Biochemist: The target is a Streptomyces protein of peptidase inhibitor family I36.

Target sequence: MKKTARRAVAISGMTLAIGATLGAAPAFGFYAWQGDDYAYTTNGGRNAEVCDWEADGNKIKAQYRRDGSDTIKNWWNELGDGSCYPTPEGREINKMRVVEQRFAAPDVEGKWYYR

Starting minibinder: QEPAFLKLLSPEERALFREKRPIIKRVAFRAKRRGPAAAVDALQSLYEKFLGKGPTEKIFEAFAEWFEKLLQ

This is the structural model for those sequences.
């Protein structure tokens, strides 16, 4: 009655969230990647956070577009290594990419990710 | 001795996920601080990033279990 049948209970918090996320569709943000640097949307897509993975002196930014606008916004992570830096709030972000500014080299542009 | 999740992967995929343990831990753990649903979203994005496709529910449950053990 105990062991094998209780495996799912041992990961309980994650197991419950898996069911809620994969089965019923609560509104979650999406991620954008370039290498190991990333950004993700929060607050129903009205904000994003731009996260730097590496401490190599390179800066990263998110480029993103919001519903109802053709403007591509730019948001630099100003905090550096290991940090995430939030955007201002606005209309829901519908696409985003991460760009790495390299020391003495061309920027590395990640692919566009879509809501 | 080999985690159940890794047994579901090809040898090349296993090596990739072992190599990427640090980023998986940091990204998903940071998300987990916002709640388990955020951690699930982060893990799903990491899986898709590394393998180019979404996981089945069974595979994802094994992945999430593997992640939880990485935190211990």

Structural biologist: Every structure and outcome here is predicted, not measured.

Biochemist: What does P55Q, in a binder loop, do?

Structural biologist: The modelled interface improves greatly, making this design the incumbent. Neither proline nor glutamine touches the target steadily, so the effect is probably indirect, perhaps through a freer backbone. The pose shifts, bringing binder V27 against target Y31 and binder I23 against target Y38.

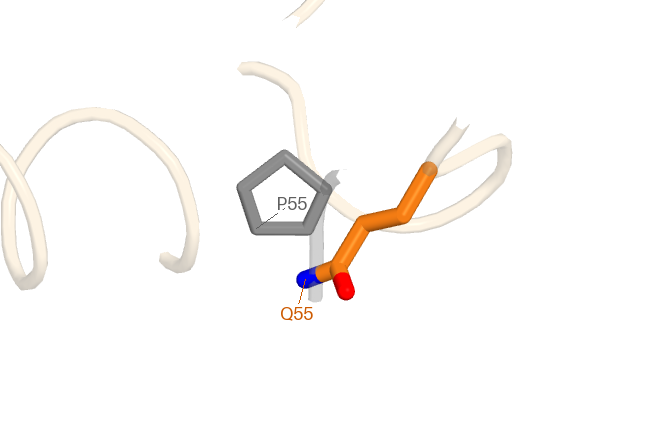
P55Q, with no target residue near enough to draw; close-ups show old side chains gray, new ones orange and target residues blue. Only one of the repeated predictions is pictured each time, with dashes for its possible hydrogen bonds; the text follows the consensus of the predictions, so the two can differ.

Biochemist: And R34H in helix 2, with Y47F in helix 3 and E68A in helix 4?

Structural biologist: The predicted effect is negative. Histidine trades arginine's hydrogen bond to target Y31 for bonds to target Y40 and E49, and binder F47 reaches target R6. Alanine gives up glutamate's salt bridge to target R7 and backbone bond to target A10. The pose moves too, so no single substitution can be blamed.

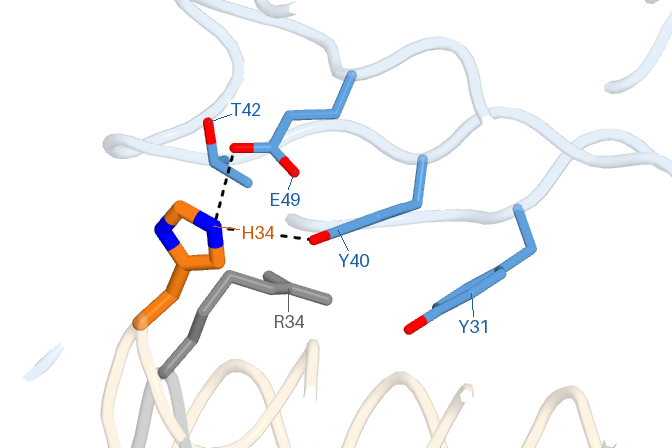
R34H with target Y31, Y40, T42 and E49.

Biochemist: What about V27S in helix 2?

Structural biologist: It is predicted to impair binding severely. Valine rests against target Y31 and Y38, whereas the variant finds no reliable placement. Those rings probably need a nonpolar partner, which serine cannot supply.

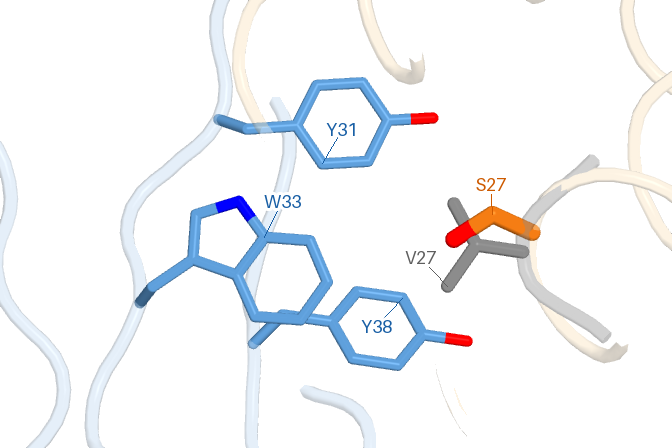
V27S overlaid on the incumbent's pose, with target Y31, W33 and Y38.

Biochemist: How does A31I fare, one helical turn along?

Structural biologist: The modelled interface deteriorates sharply, and the binder's position becomes uncertain. Alanine only grazes target Y31, but there may be no room for a larger, branched side chain.

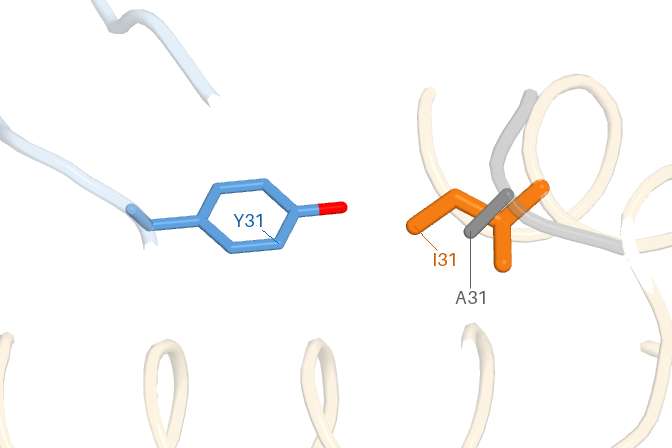
A31I overlaid on the incumbent's pose, beside target Y31.

Biochemist: Suppose helix 2 takes K20H, R26L and R30E together?

Structural biologist: The modelled interaction gets much weaker, with no trustworthy arrangement. In the incumbent, K20 forms a salt bridge with target D36, R26 bonds to the backbone of target W53, and R30 bonds to target Y38 and the G82 backbone. Losing these long, positive hydrogen-bond donors plausibly hurts, though their shares cannot be separated.

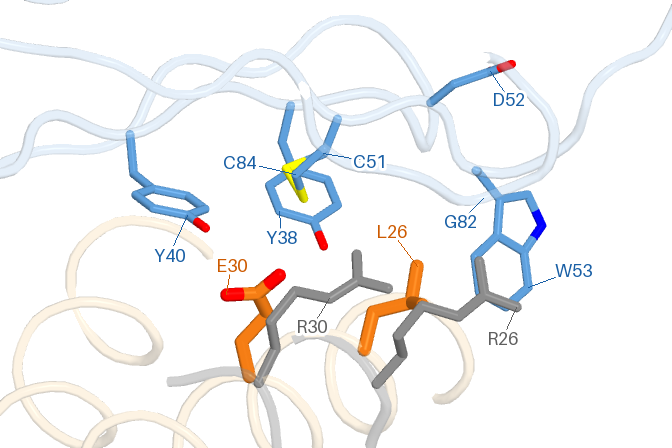
R26L and R30E overlaid on the incumbent's pose, near target Y38, W53, G82 and C84.

Biochemist: What comes of D41Y in helix 3, E61D in helix 4 and Q72V at the binder's end?

Structural biologist: The predicted effect is strongly negative. Tyrosine still touches target F28 but lacks aspartate's hydrogen bond to the target G29 backbone. Position 61 stays against target R7, and position 72 has no lasting contact either way. The missing bond is a suspect, but this round doesn't isolate it.

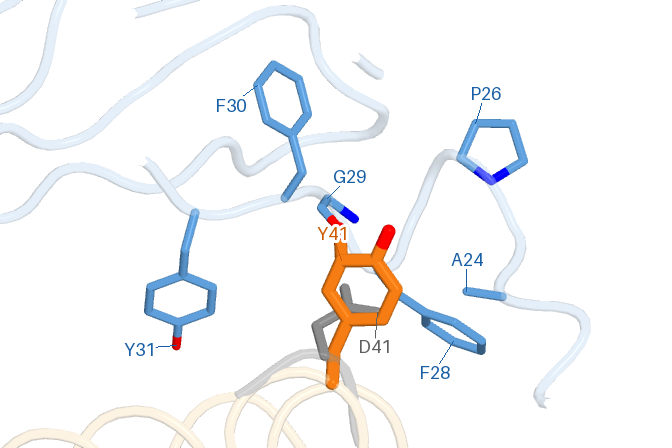
D41Y with target P26, F28, G29 and Y31.

Biochemist: And K32E, in helix 2?

Structural biologist: The modelled interface deteriorates badly, leaving no dependable pose. Lysine merely brushes target S12, so the contacts don't explain why reversing its charge costs so much.

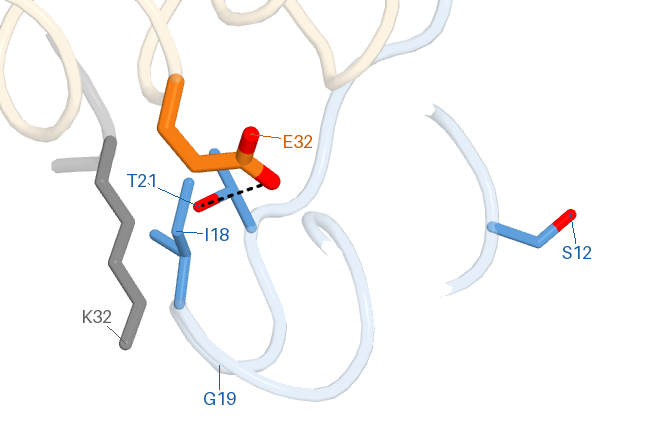
K32E with target S12, I18, G19 and T21.

Biochemist: This round combines I23L and F29R in helix 2 with A37E in helix 3. What happens?

Structural biologist: The modelled interaction gets stronger, and all three are carried forward. Isoleucine touched target W33, Y38 and W53; leucine lies against target D36 and W53. Position 29 remains off the interface, and position 37 stays on target F28. Binder D41 and Q44 gain hydrogen bonds to the target backbone at F28 and A25, respectively. The credit belongs to the set.

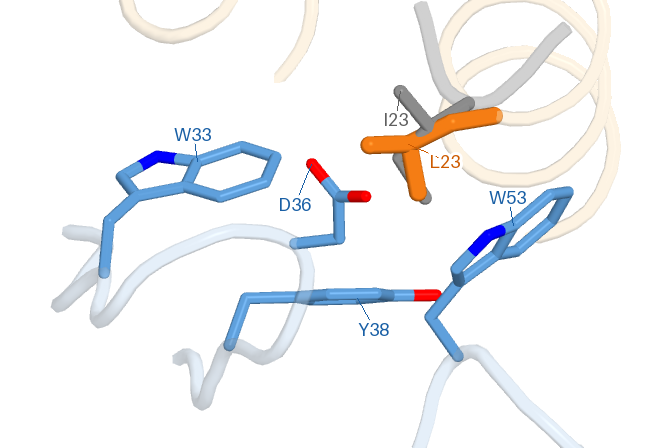
I23L with target W33, D36, Y38 and W53.

Biochemist: What does E68L do in helix 4?

Structural biologist: It is predicted to impair binding. Glutamate touches target I11 and bonds to the target S12 backbone. Leucine cannot make that bond and instead meets target I18 and L22 in a shifted pose. The new hydrophobic contacts apparently don't repay the loss.

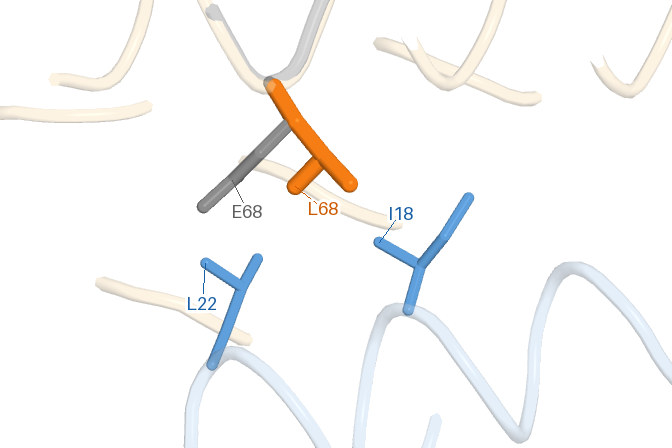
E68L with target I18 and L22, the earlier binder overlaid on the new pose.

Biochemist: And K58E, in the same helix?

Structural biologist: The modelled interface is essentially unchanged, so the incumbent stays. Both side chains only skim target R7, probably too loosely for their charge to matter.

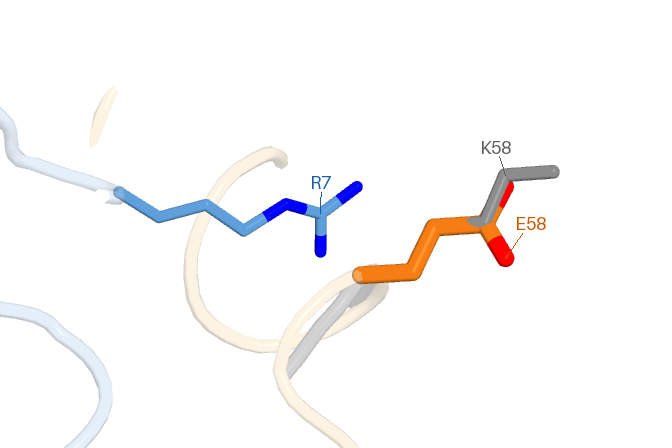
K58E beside target R7.

Biochemist: How about L23I in helix 2, with K58I and E68L in helix 4?

Structural biologist: The modelled interaction weakens greatly. Position 23 swaps target D36 for Y38, position 58 loses its faint touch on target R7, and leucine 68 again forfeits the backbone bond as the pose shifts. E68L alone costs less, suggesting that one or both companions add harm.

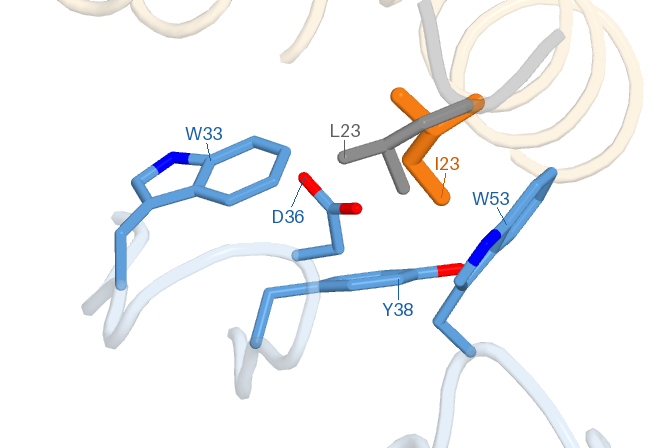
L23I with target W33, D36, Y38 and W53.

Biochemist: What follows from E37A and S45A in helix 3, plus F60Y in helix 4?

Structural biologist: They are predicted to impair binding heavily, and no convincing complex emerges. Alanine 37 was tolerated earlier, which points toward the others. Alanine 45 cannot keep serine's hydrogen bond to target W33, and tyrosine adds a hydroxyl where phenylalanine nestles among target I18, T21 and L22. Either could be responsible.

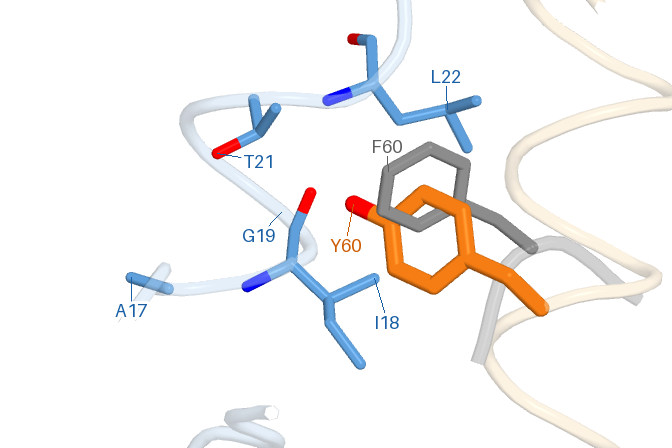
F60Y overlaid on the incumbent's pose, with target I18, T21 and L22.

Biochemist: What about R34I, in helix 2?

Structural biologist: The modelled interface deteriorates. Arginine hydrogen-bonds to target Y31 and Y40 and lies along the latter. Isoleucine makes neither bond and only grazes target Y40, T42 and E49, presumably lacking both reach and a polar tip.

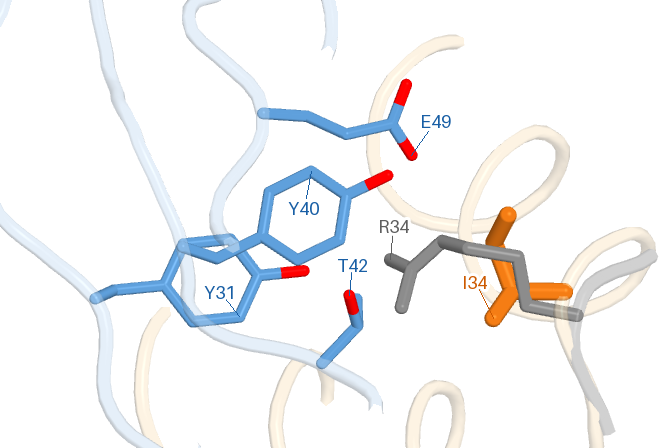
R34I with target Y31, Y40, T42 and E49.

Biochemist: And A39Y, in helix 3?

Structural biologist: The predicted effect is very negative, with no reliable docking. Alanine lightly touches target I11 and S12, and an aromatic ring probably overcrowds that spot.

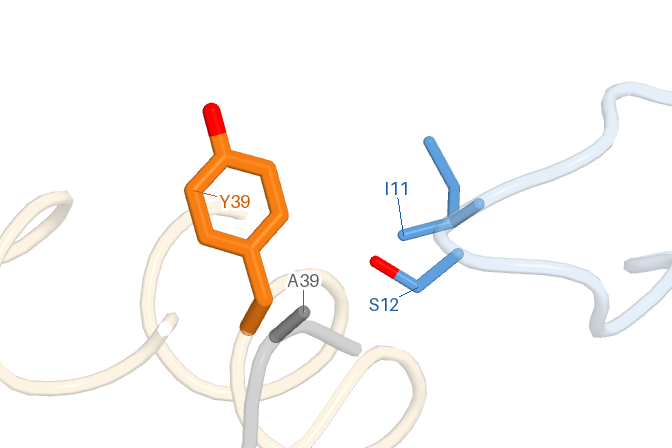
A39Y overlaid on the incumbent's pose, with target I11 and S12.

Biochemist: How does R34L turn out?

Structural biologist: The modelled interaction gets weaker. Leucine keeps contact with target Y40 but loses both hydrogen bonds. As with isoleucine, binder R30 leaves the target G82 backbone and pairs with target E49. Packing on the tyrosine seems insufficient by itself.

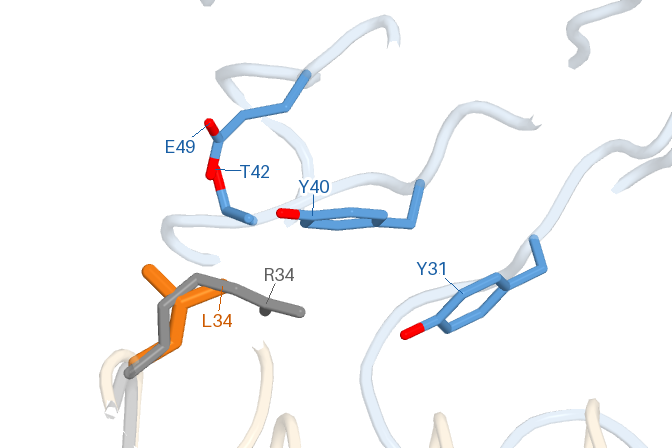
R34L with target Y31, Y40, T42 and E49.

Biochemist: What does A42M do in helix 3?

Structural biologist: It is predicted to impair binding greatly. Methionine touches target Y31 as alanine does, but the pose shifts and binder V27 loses that ring. The longer side chain may wedge the surfaces apart.

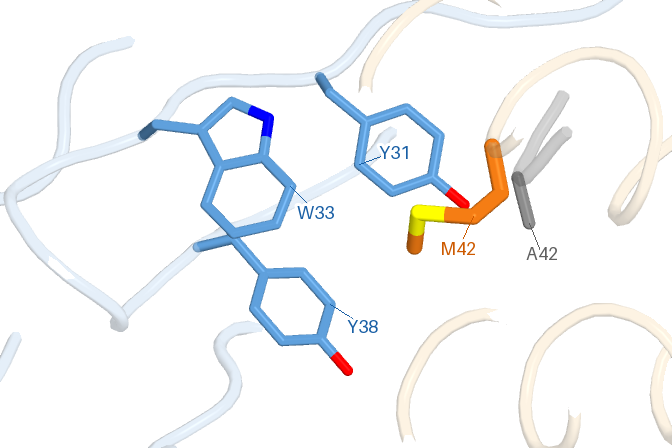
A42M with target Y31, W33 and Y38.

Biochemist: And E37Q, Q44H and K49H, all in helix 3?

Structural biologist: The predicted effect is negative. Position 37 stays on target F28, and histidine 49 preserves lysine's contacts with target W33 and G35. Histidine 44, however, loses glutamine's bonds to the target backbone at A25 and A27, only brushing target I18. That is a plausible cause, though untested alone.

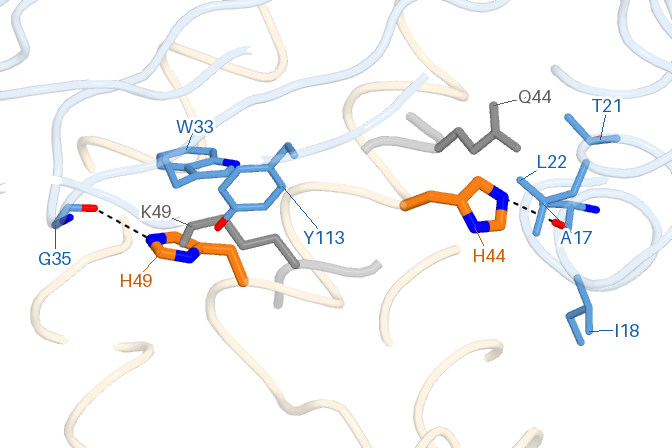
Q44H and K49H with target I18, L22, W33 and G35.

Biochemist: Which design comes out best overall?

Structural biologist: The one carrying P55Q, I23L, F29R and A37E. Its modelled interface is confidently placed and greatly improved over the start.

Final sequence: QEPAFLKLLSPEERALFREKRPLIKRVARRAKRRGPEAAVDALQSLYEKFLGKGQTEKIFEAFAEWFEKLLQ

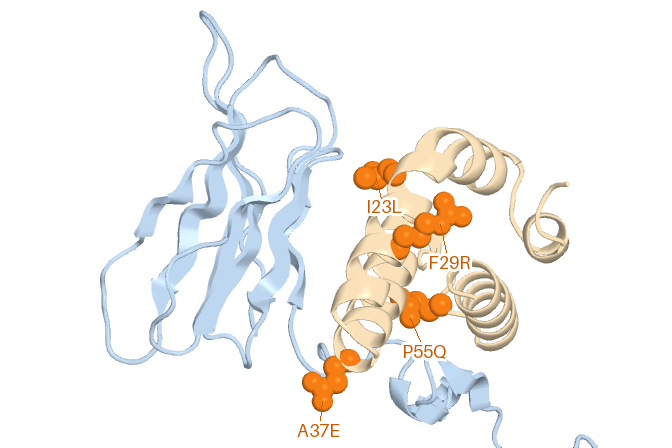
The final complex, target pale blue and binder pale orange, with side chains changed from the start as orange spheres.

Biochemist: So what does this target want from a binder?

Structural biologist: The predictions favor close nonpolar packing on its aromatic residues, surrounded by hydrogen bonds. On the binder, that means valine at 27 against target Y31 and Y38, arginine at 34 bonding to target Y31 and Y40, and glutamate at 68 reaching the target backbone. Glutamine is preferred over proline at loop position 55.

Evidence from combined substitutions is less specific. It supports keeping binder K20, R26 and R30 as long, positive donors, D41, Q44 and S45 as hydrogen-bonding partners, and L23 and F60 as hydrophobic contacts.

The predictions argue against bulk at binder alanines 31, 39 and 42, against glutamate at 32, and against trading the hydrogen bonds at 34 or 68 for hydrophobic side chains.